Reshaping an antibody interface against an anti-sigma factor antagonist

The surface covered by this antibody Fv, on an anti-sigma factor antagonist from Actinomycetes, took in the N-terminal loop, parts of two helices and the loops beside them. It mixed exposed hydrophobic side chains with acidic and basic ones.

Target sequence: MSELTDPVIDPPGSLSIERADRSPAAVLALNGDLDLGTAPKLTAAVAETVAGKPPVLVLDLTGVDFLASAGLTVLLAACREAPEGTQVRIVASGRATLRPIQLTGLEQSLPLYRTLDEALAAE

Starting Fv: VH: EVQLVQSGAEVKKPGSSVKVSCKASGYTSGYLDISWVRQAPGQGLEWMGEIISVAGKTYYAQKFQGRVTITADESTSTAYMELSSLRSEDTAVYYCARAFYFGIILIYWGQGTLVTVSS VL: NFMLTQPHSVSESPGKTVTISCTRSSGDIDDNLVQWYQQRPGSAPTTVIYRDNKRPSGVPDRFSGSIDSSSNSASLTISGLKTEDEADYYCQSFDDSLIEAVFGGGTKLTVL

A model of the two together, with the target as the first chain:
């Protein structure tokens, strides 16, 4: 019996990332699925953005419809690996994003805000 | 072809323990989230628990709390489920399954391990 | 906590369409994603539907999933039935309060 190709572990999804400058914050607004197939796109966008050393980086997940374990890994890495002087804030309020964070027990490990306005107003 | 390969069938006496292994091969994503599901003869599927690599945590169904221990060795891409204080009603096929979304989405399944508990 | 109730068995002829229901006893079916698993006799389960209505690669498009909020249920529909579809089918969701996956009791599909 020839070995069958395994089903795609993470189904192909799409992710779009829009950058906006809301001085002093750089905002990355995400739309679509954040999973194994799309996580590298976020990693690259974060790396490019933090190279400019913004005082604040906001990852706005409001438009994210599906957040898988690979996506959570990138969010944690963004927070942990942010350069000195850059504060990361994450907007997550919907069921598709806040629930995976809560179910994995990461709610206290991520700097969460319910809205972009709250994330921008913090400090 | 199966990407999750489980250890072989076991025959156990009541009161003993069993440890089933589940090796993920052929694909590595940098994380190992494994659920354990069992099925008694002629019965349905029953979730036992899951280890979540990104959170470094293990969760157990209330029915098995205190008797089940789920661990993983990431260097060998192998997860383990140990069930203690075995009873005859623990006779079942034990499956591992790779999870994509904490216990919610199980896509790849191991072949199953029959554990028979008899006096 | 809640239960997922499925019919014990369903049967239908080759080439026809069958629908297997999965009704959530309390809380809303929309609260969590629903998966469907196929298990042929003597085999491990395989996933035929995830995230309510998506098919893993390799699953034929004659398998479809849907949600009906008004009846608080999910459905698996198999069109163009083939004898190889004869299997047990399980729905599955998640209980937030217990932090546990919840399986339905299973449905035996016979293709006559």

All structures and binding effects here were computed, not measured. Binder residues carry HC or LC for the heavy or light chain, and all others belong to the target. Numbering is sequential along each chain. Each step modified the reference, meaning the best design so far, and was compared with it.

Step 1 made HC Tyr31→Thr in CDR-H1, where the tyrosine lay against target Ser69. The substitution was predicted to be harmless, scoring about level with the reference, and was not kept. Threonine only grazed Ser69 and Thr73, and the binder shifted, so the ring seemed dispensable at this stage.

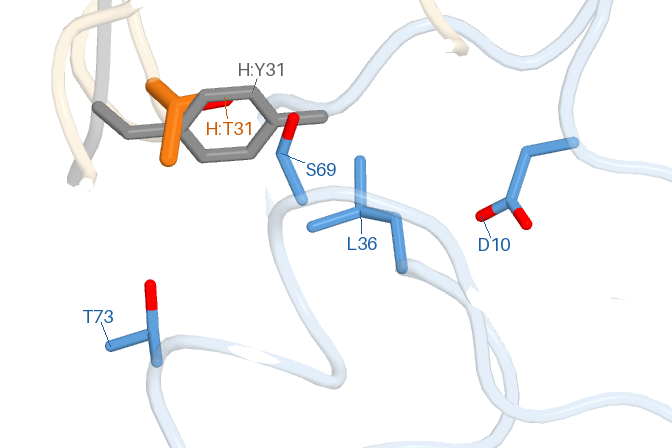
HC Tyr31→Thr, with the old side chain in gray, the new one in orange, and target Asp10, Leu36, Ser69 and Thr73 in blue. The close-ups each come from a single predicted structure, whose polar contacts are dashed; the text goes by what most predictions agree on, which may be fewer bonds.

Step 2, LC Ile99→Arg, changed a CDR-L3 residue with no consistent target contact. It scored above the reference and replaced it. Arginine rested on Leu103 and hydrogen-bonded to its backbone, probably helping because its long side chain could deliver a donor that isoleucine lacks.

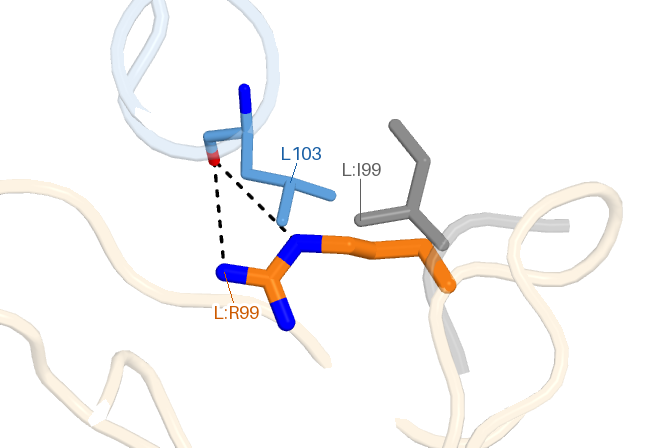
LC Ile99→Arg beside target Leu103.

Step 3 combined HC Ile107→Asp in CDR-H3 with LC Asp96→Ile in CDR-L3. The isoleucine had touched Ile9, and the aspartate had formed salt bridges with target Arg95 and Arg99. The pair scored far below the reference and was dropped. No reliable binding geometry emerged. Removing an acid beside two arginines was a plausible cause, but neither substitution was tested alone.

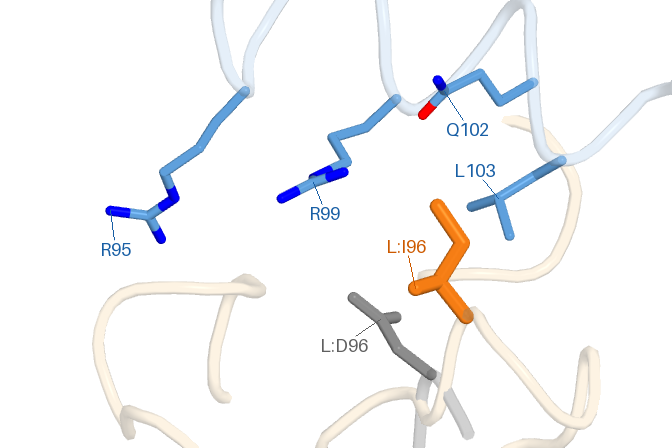
LC Asp96→Ile near target Arg95, Arg99, Gln102 and Leu103.

In step 4, HC Val54→Ile altered a CDR-H2 contact with Leu72 and Thr73, while HC Ile105→Glu changed a CDR-H3 residue that brushed Phe66. Together they were predicted to be harmful and were discarded. Both new side chains made only glancing contacts, and LC Arg51 lost its salt bridge to target Asp33. Placing an acid beside Phe66 may have unsettled that region, although the blame could not be divided.

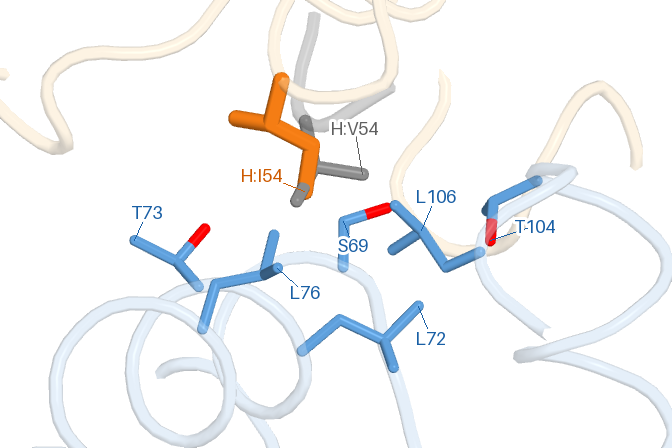
HC Val54→Ile with target Ser69, Leu72, Thr73 and Leu76.

Step 5 tried LC Arg99→Leu, replacing the residue that held the Leu103 backbone. The variant scored below the reference, so arginine stayed. Leucine scarcely reached Leu103 and, like the original isoleucine, had no side-chain donor, which supported the hydrogen bond as arginine's advantage.

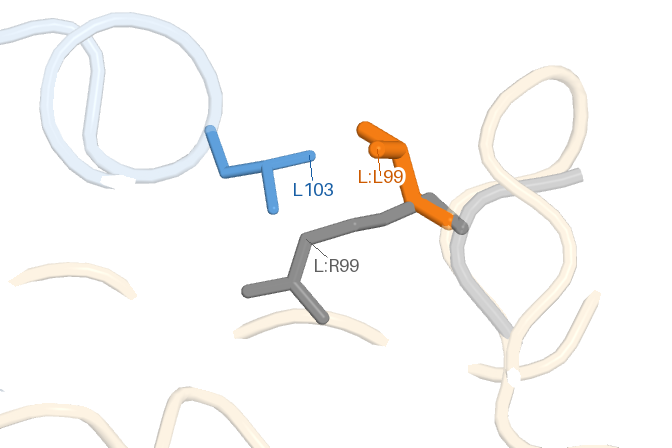
LC Arg99→Leu next to target Leu103.

Step 6 paired HC Leu32→Phe, at a CDR-H1 position without stable target contact, with HC Lys57→Arg in CDR-H2, where lysine skimmed Thr104 and Gly105. This was predicted to be helpful, and both entered the reference. Arginine settled against Gly105 and hydrogen-bonded to its backbone, while phenylalanine still made no lasting contact. The new bond was the visible explanation, though an internal effect of phenylalanine remained possible.

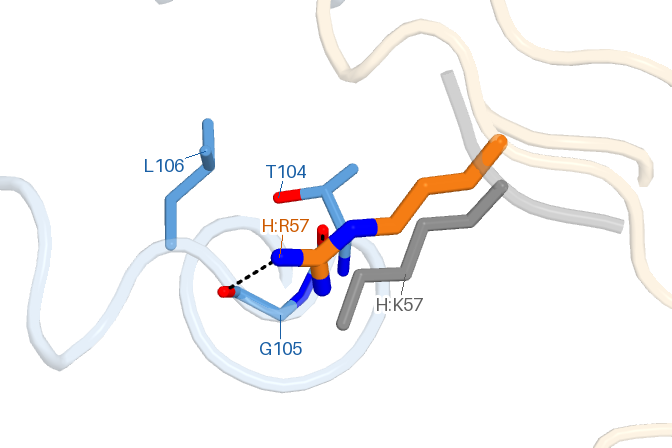
HC Lys57→Arg alongside target Thr104, Gly105 and Leu106.

In step 7, HC Tyr59→Asn replaced a CDR-H2 tyrosine that hydrogen-bonded to the backbone of Leu103 and Thr104. It scored below the reference and was rejected. Asparagine had no persistent target contact, presumably being too short to span the gap.

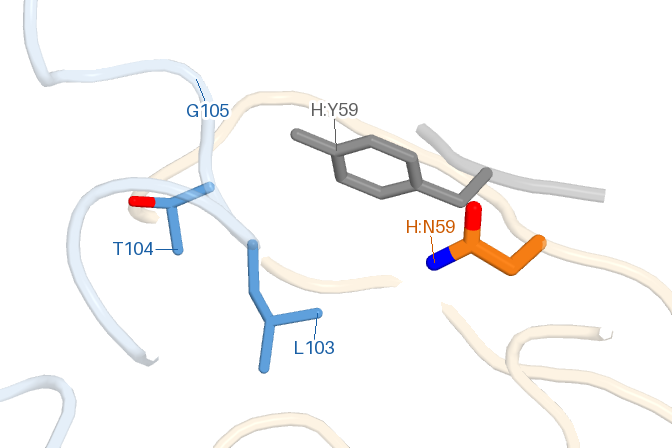
HC Tyr59→Asn with target Leu103, Thr104 and Gly105.

Step 8 made LC Arg51→Val in CDR-L2, where arginine paired with target Asp33 and leaned on Phe66. The change was predicted to be very harmful, and the reference stood. The binder could no longer be placed with confidence, probably because valine supplied neither the charge for the salt bridge nor the reach to the ring.

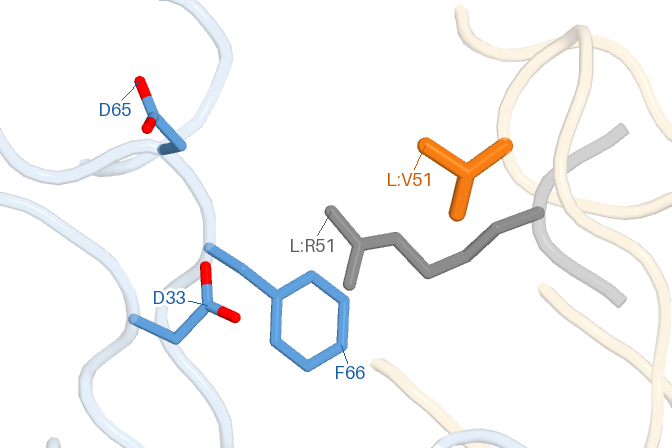
LC Arg51→Val near target Asp33, Asp65 and Phe66.

Step 9 repeated HC Val54→Ile, now with LC Pro56→Met in CDR-L2. Valine had contacted Ser69, Leu72 and Thr73, and proline had just reached Val8. The design scored far below the reference and was set aside. Methionine packed against Val8, but isoleucine retained only Leu72, and HC Arg57 lost its bond to Gly105. Isoleucine may have fitted poorly against the helix, though both of its appearances involved a second substitution.

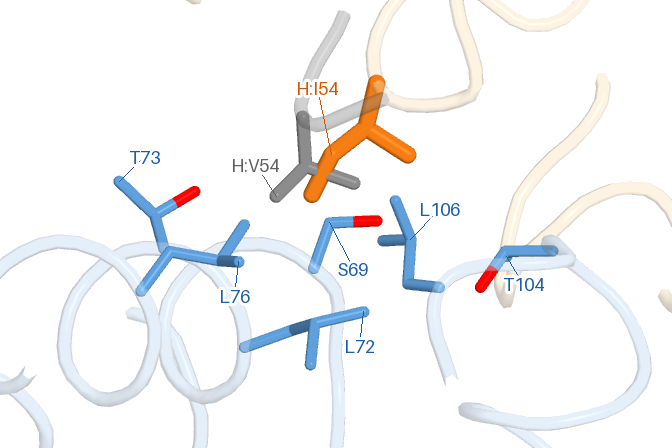
HC Val54→Ile among target Ser69, Leu72, Thr73, Leu76 and Thr104.

Step 10 introduced HC Tyr31→Arg, where the ring by now rested on Leu36, Ala70 and Thr73. Predicted to be strongly harmful, it was not retained. Arginine found no steady partner. Since threonine had been tolerated in an earlier background, a long charged side chain at this uncharged patch may have mattered more than losing the ring.

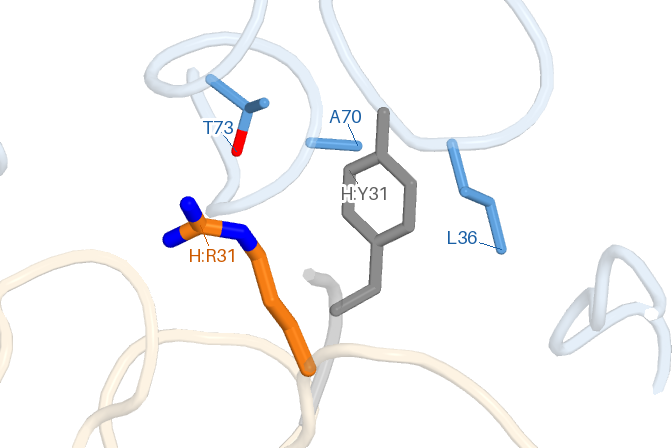
HC Tyr31→Arg with target Leu36, Ala70 and Thr73.

Step 11 joined HC Arg57→Leu, at the contact with the Gly105 backbone, to LC Asp96→Glu, at the salt bridges with target Arg95 and Arg99. The result scored far below the reference, and neither was kept. Leucine lay against Thr104 and Leu106 without the hydrogen bond. Glutamate touched Leu103 but bridged only to target Arg99, which lost its bond from LC Asn32. The added packing apparently could not replace these polar interactions.

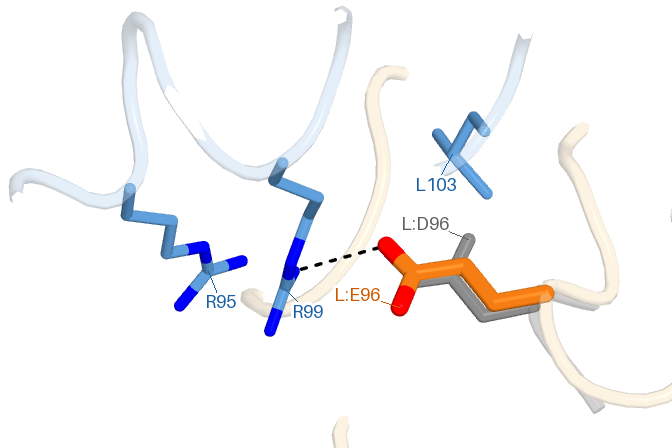
LC Asp96→Glu beside target Arg95, Arg99 and Leu103.

In step 12, HC Arg57→Tyr changed the same Gly105 partner, and HC Phe102→Val replaced a CDR-H3 ring nestled among Leu67, Ala68, Ser69, Leu72, Pro100 and Thr104. The combination was predicted to be very harmful and was abandoned. Tyrosine touched Thr104 and Gly105 without the backbone bond, valine reached only Pro100, Leu103 and Thr104, and HC Tyr59 lost its bond to Leu103. Lost hydrogen bonds and reduced packing could both have contributed.

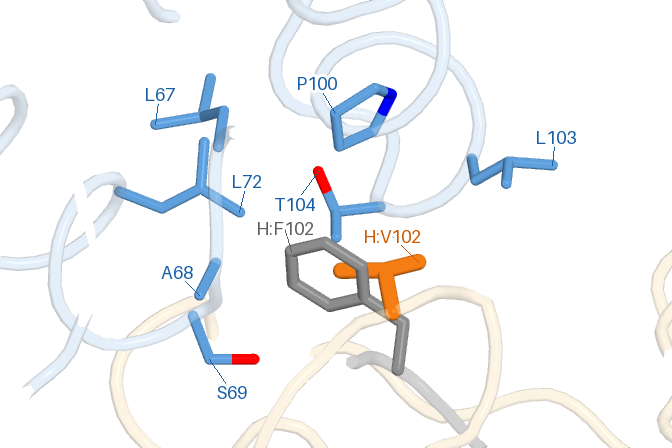
HC Phe102→Val among target Leu67, Ser69, Leu72, Pro100, Leu103 and Thr104.

Step 13 replaced that ring through HC Phe102→Pro and added HC Ile107→Asp, where isoleucine now touched Val8. This pair scored above the reference and was carried forward. The binder shifted, with proline against Ser69 and Thr104 and aspartate against Ile9, while HC Val54 traded Leu72 for Leu76 and HC Ala55 gained Leu106. Proline may have favored a better-fitting loop shape, but its share was not isolated. The tolerance of HC Asp107 here made LC Asp96→Ile the likelier culprit in step 3.

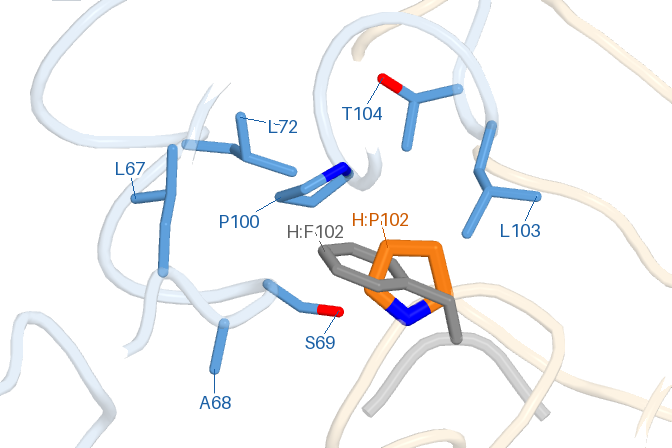
HC Phe102→Pro with target Leu67, Ala68, Ser69, Leu72, Pro100 and Thr104.

Step 14 combined HC Tyr31→Ile with HC Ile105→Ala. The tyrosine had covered Ser69, Ala70 and Thr73, and the isoleucine had lightly touched Ile9 and Phe66. The variant scored below the reference and went no further. HC Ile31 kept the same partners, alanine fell out of contact, and LC Pro56 lost Pro7. Smaller side chains may have loosened the fit, but the contacts gave no clear cause.

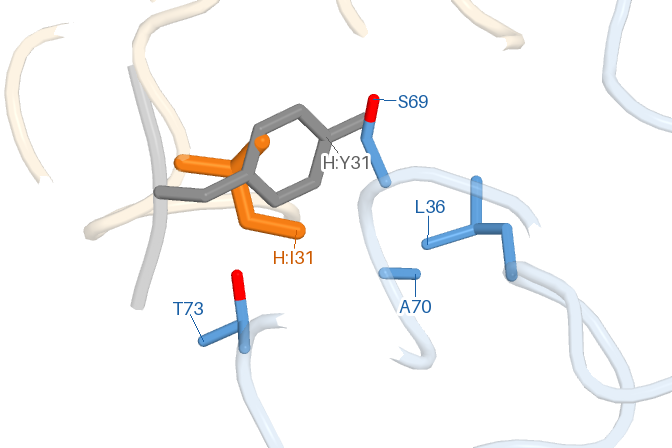
HC Tyr31→Ile near target Leu36, Ser69, Ala70 and Thr73.

Step 15 made HC Tyr59→His, where tyrosine now only skirted Leu103, Thr104 and Gly105, and LC Tyr50→Val, at a framework contact with Ile9. These were predicted to be jointly harmful, leaving the reference unchanged. Histidine grazed Leu103, valine grazed Ile9 and Asp10, and HC Arg57 lost its Gly105 bond. Gains elsewhere, including a salt bridge from LC Arg51 to Asp10, apparently did not compensate for the shorter side chains.

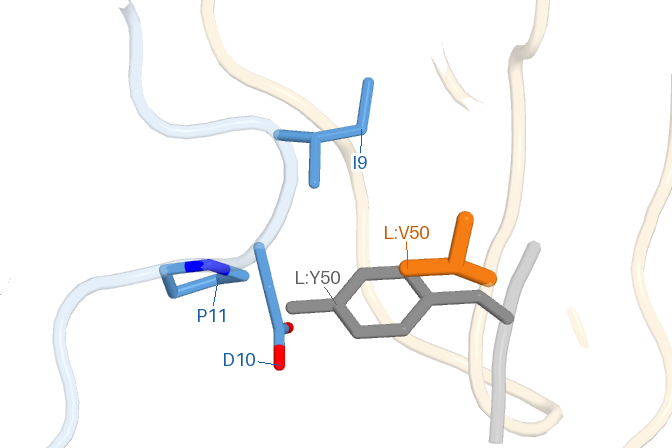
LC Tyr50→Val beside target Ile9, Asp10 and Pro11.

Step 16 tried HC Val54→Phe, where valine sat against Leu76. The substitution was predicted to be helpful and was adopted. Phenylalanine kept Leu76 and added Ser69, Leu72, Thr73 and Thr104. Its broad ring probably covered the helix face in a way that β-branched valine and isoleucine could not.

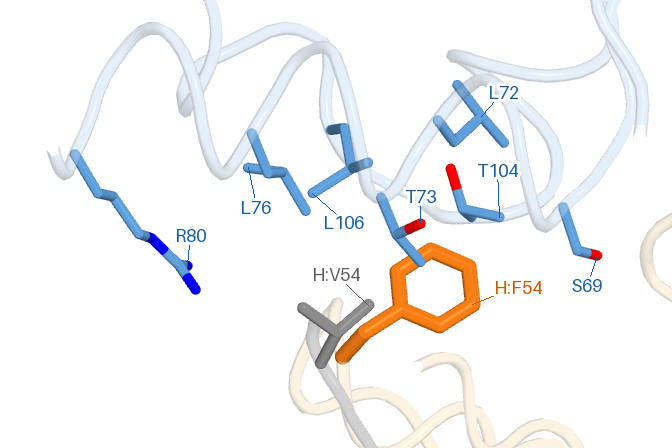
HC Val54→Phe among target Ser69, Leu72, Thr73, Leu76 and Thr104.

That design was the best overall, scoring far above the start with a confidently predicted interface. It carried HC Leu32→Phe, HC Val54→Phe, HC Lys57→Arg, HC Phe102→Pro, HC Ile107→Asp and LC Ile99→Arg.

Final Fv: VH: EVQLVQSGAEVKKPGSSVKVSCKASGYTSGYFDISWVRQAPGQGLEWMGEIISFAGRTYYAQKFQGRVTITADESTSTAYMELSSLRSEDTAVYYCARAFYPGIILDYWGQGTLVTVSS VL: NFMLTQPHSVSESPGKTVTISCTRSSGDIDDNLVQWYQQRPGSAPTTVIYRDNKRPSGVPDRFSGSIDSSSNSASLTISGLKTEDEADYYCQSFDDSLREAVFGGGTKLTVL

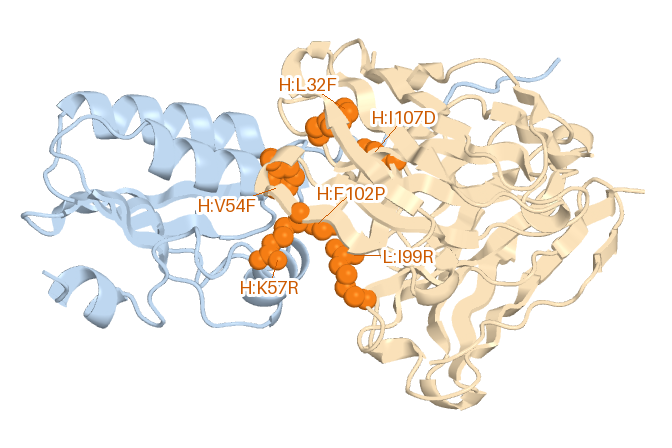
The whole final complex, with the target in pale blue, the binder in pale orange and the side chains that differ from the start as orange spheres.

For this target, the predictions favored aromatic cover from Phe66 to Leu76, supplied by HC Tyr31, HC Phe54 and the unvaried HC Phe100 and HC Tyr101. They favored long hydrogen-bond donors facing the backbone from Leu103 to Gly105, namely HC Arg57, HC Tyr59 and LC Arg99. They also favored matched charges, with LC Arg51 opposite target Asp33 and LC Asp96 opposite target Arg99, while LC Tyr50 and LC Pro56 lay along the N-terminal loop. HC Pro102 and HC Asp107 were supported only as a pair. The clearest things to avoid were shortening the backbone donors, removing the salt-bridging LC Arg51, and putting arginine at HC position 31.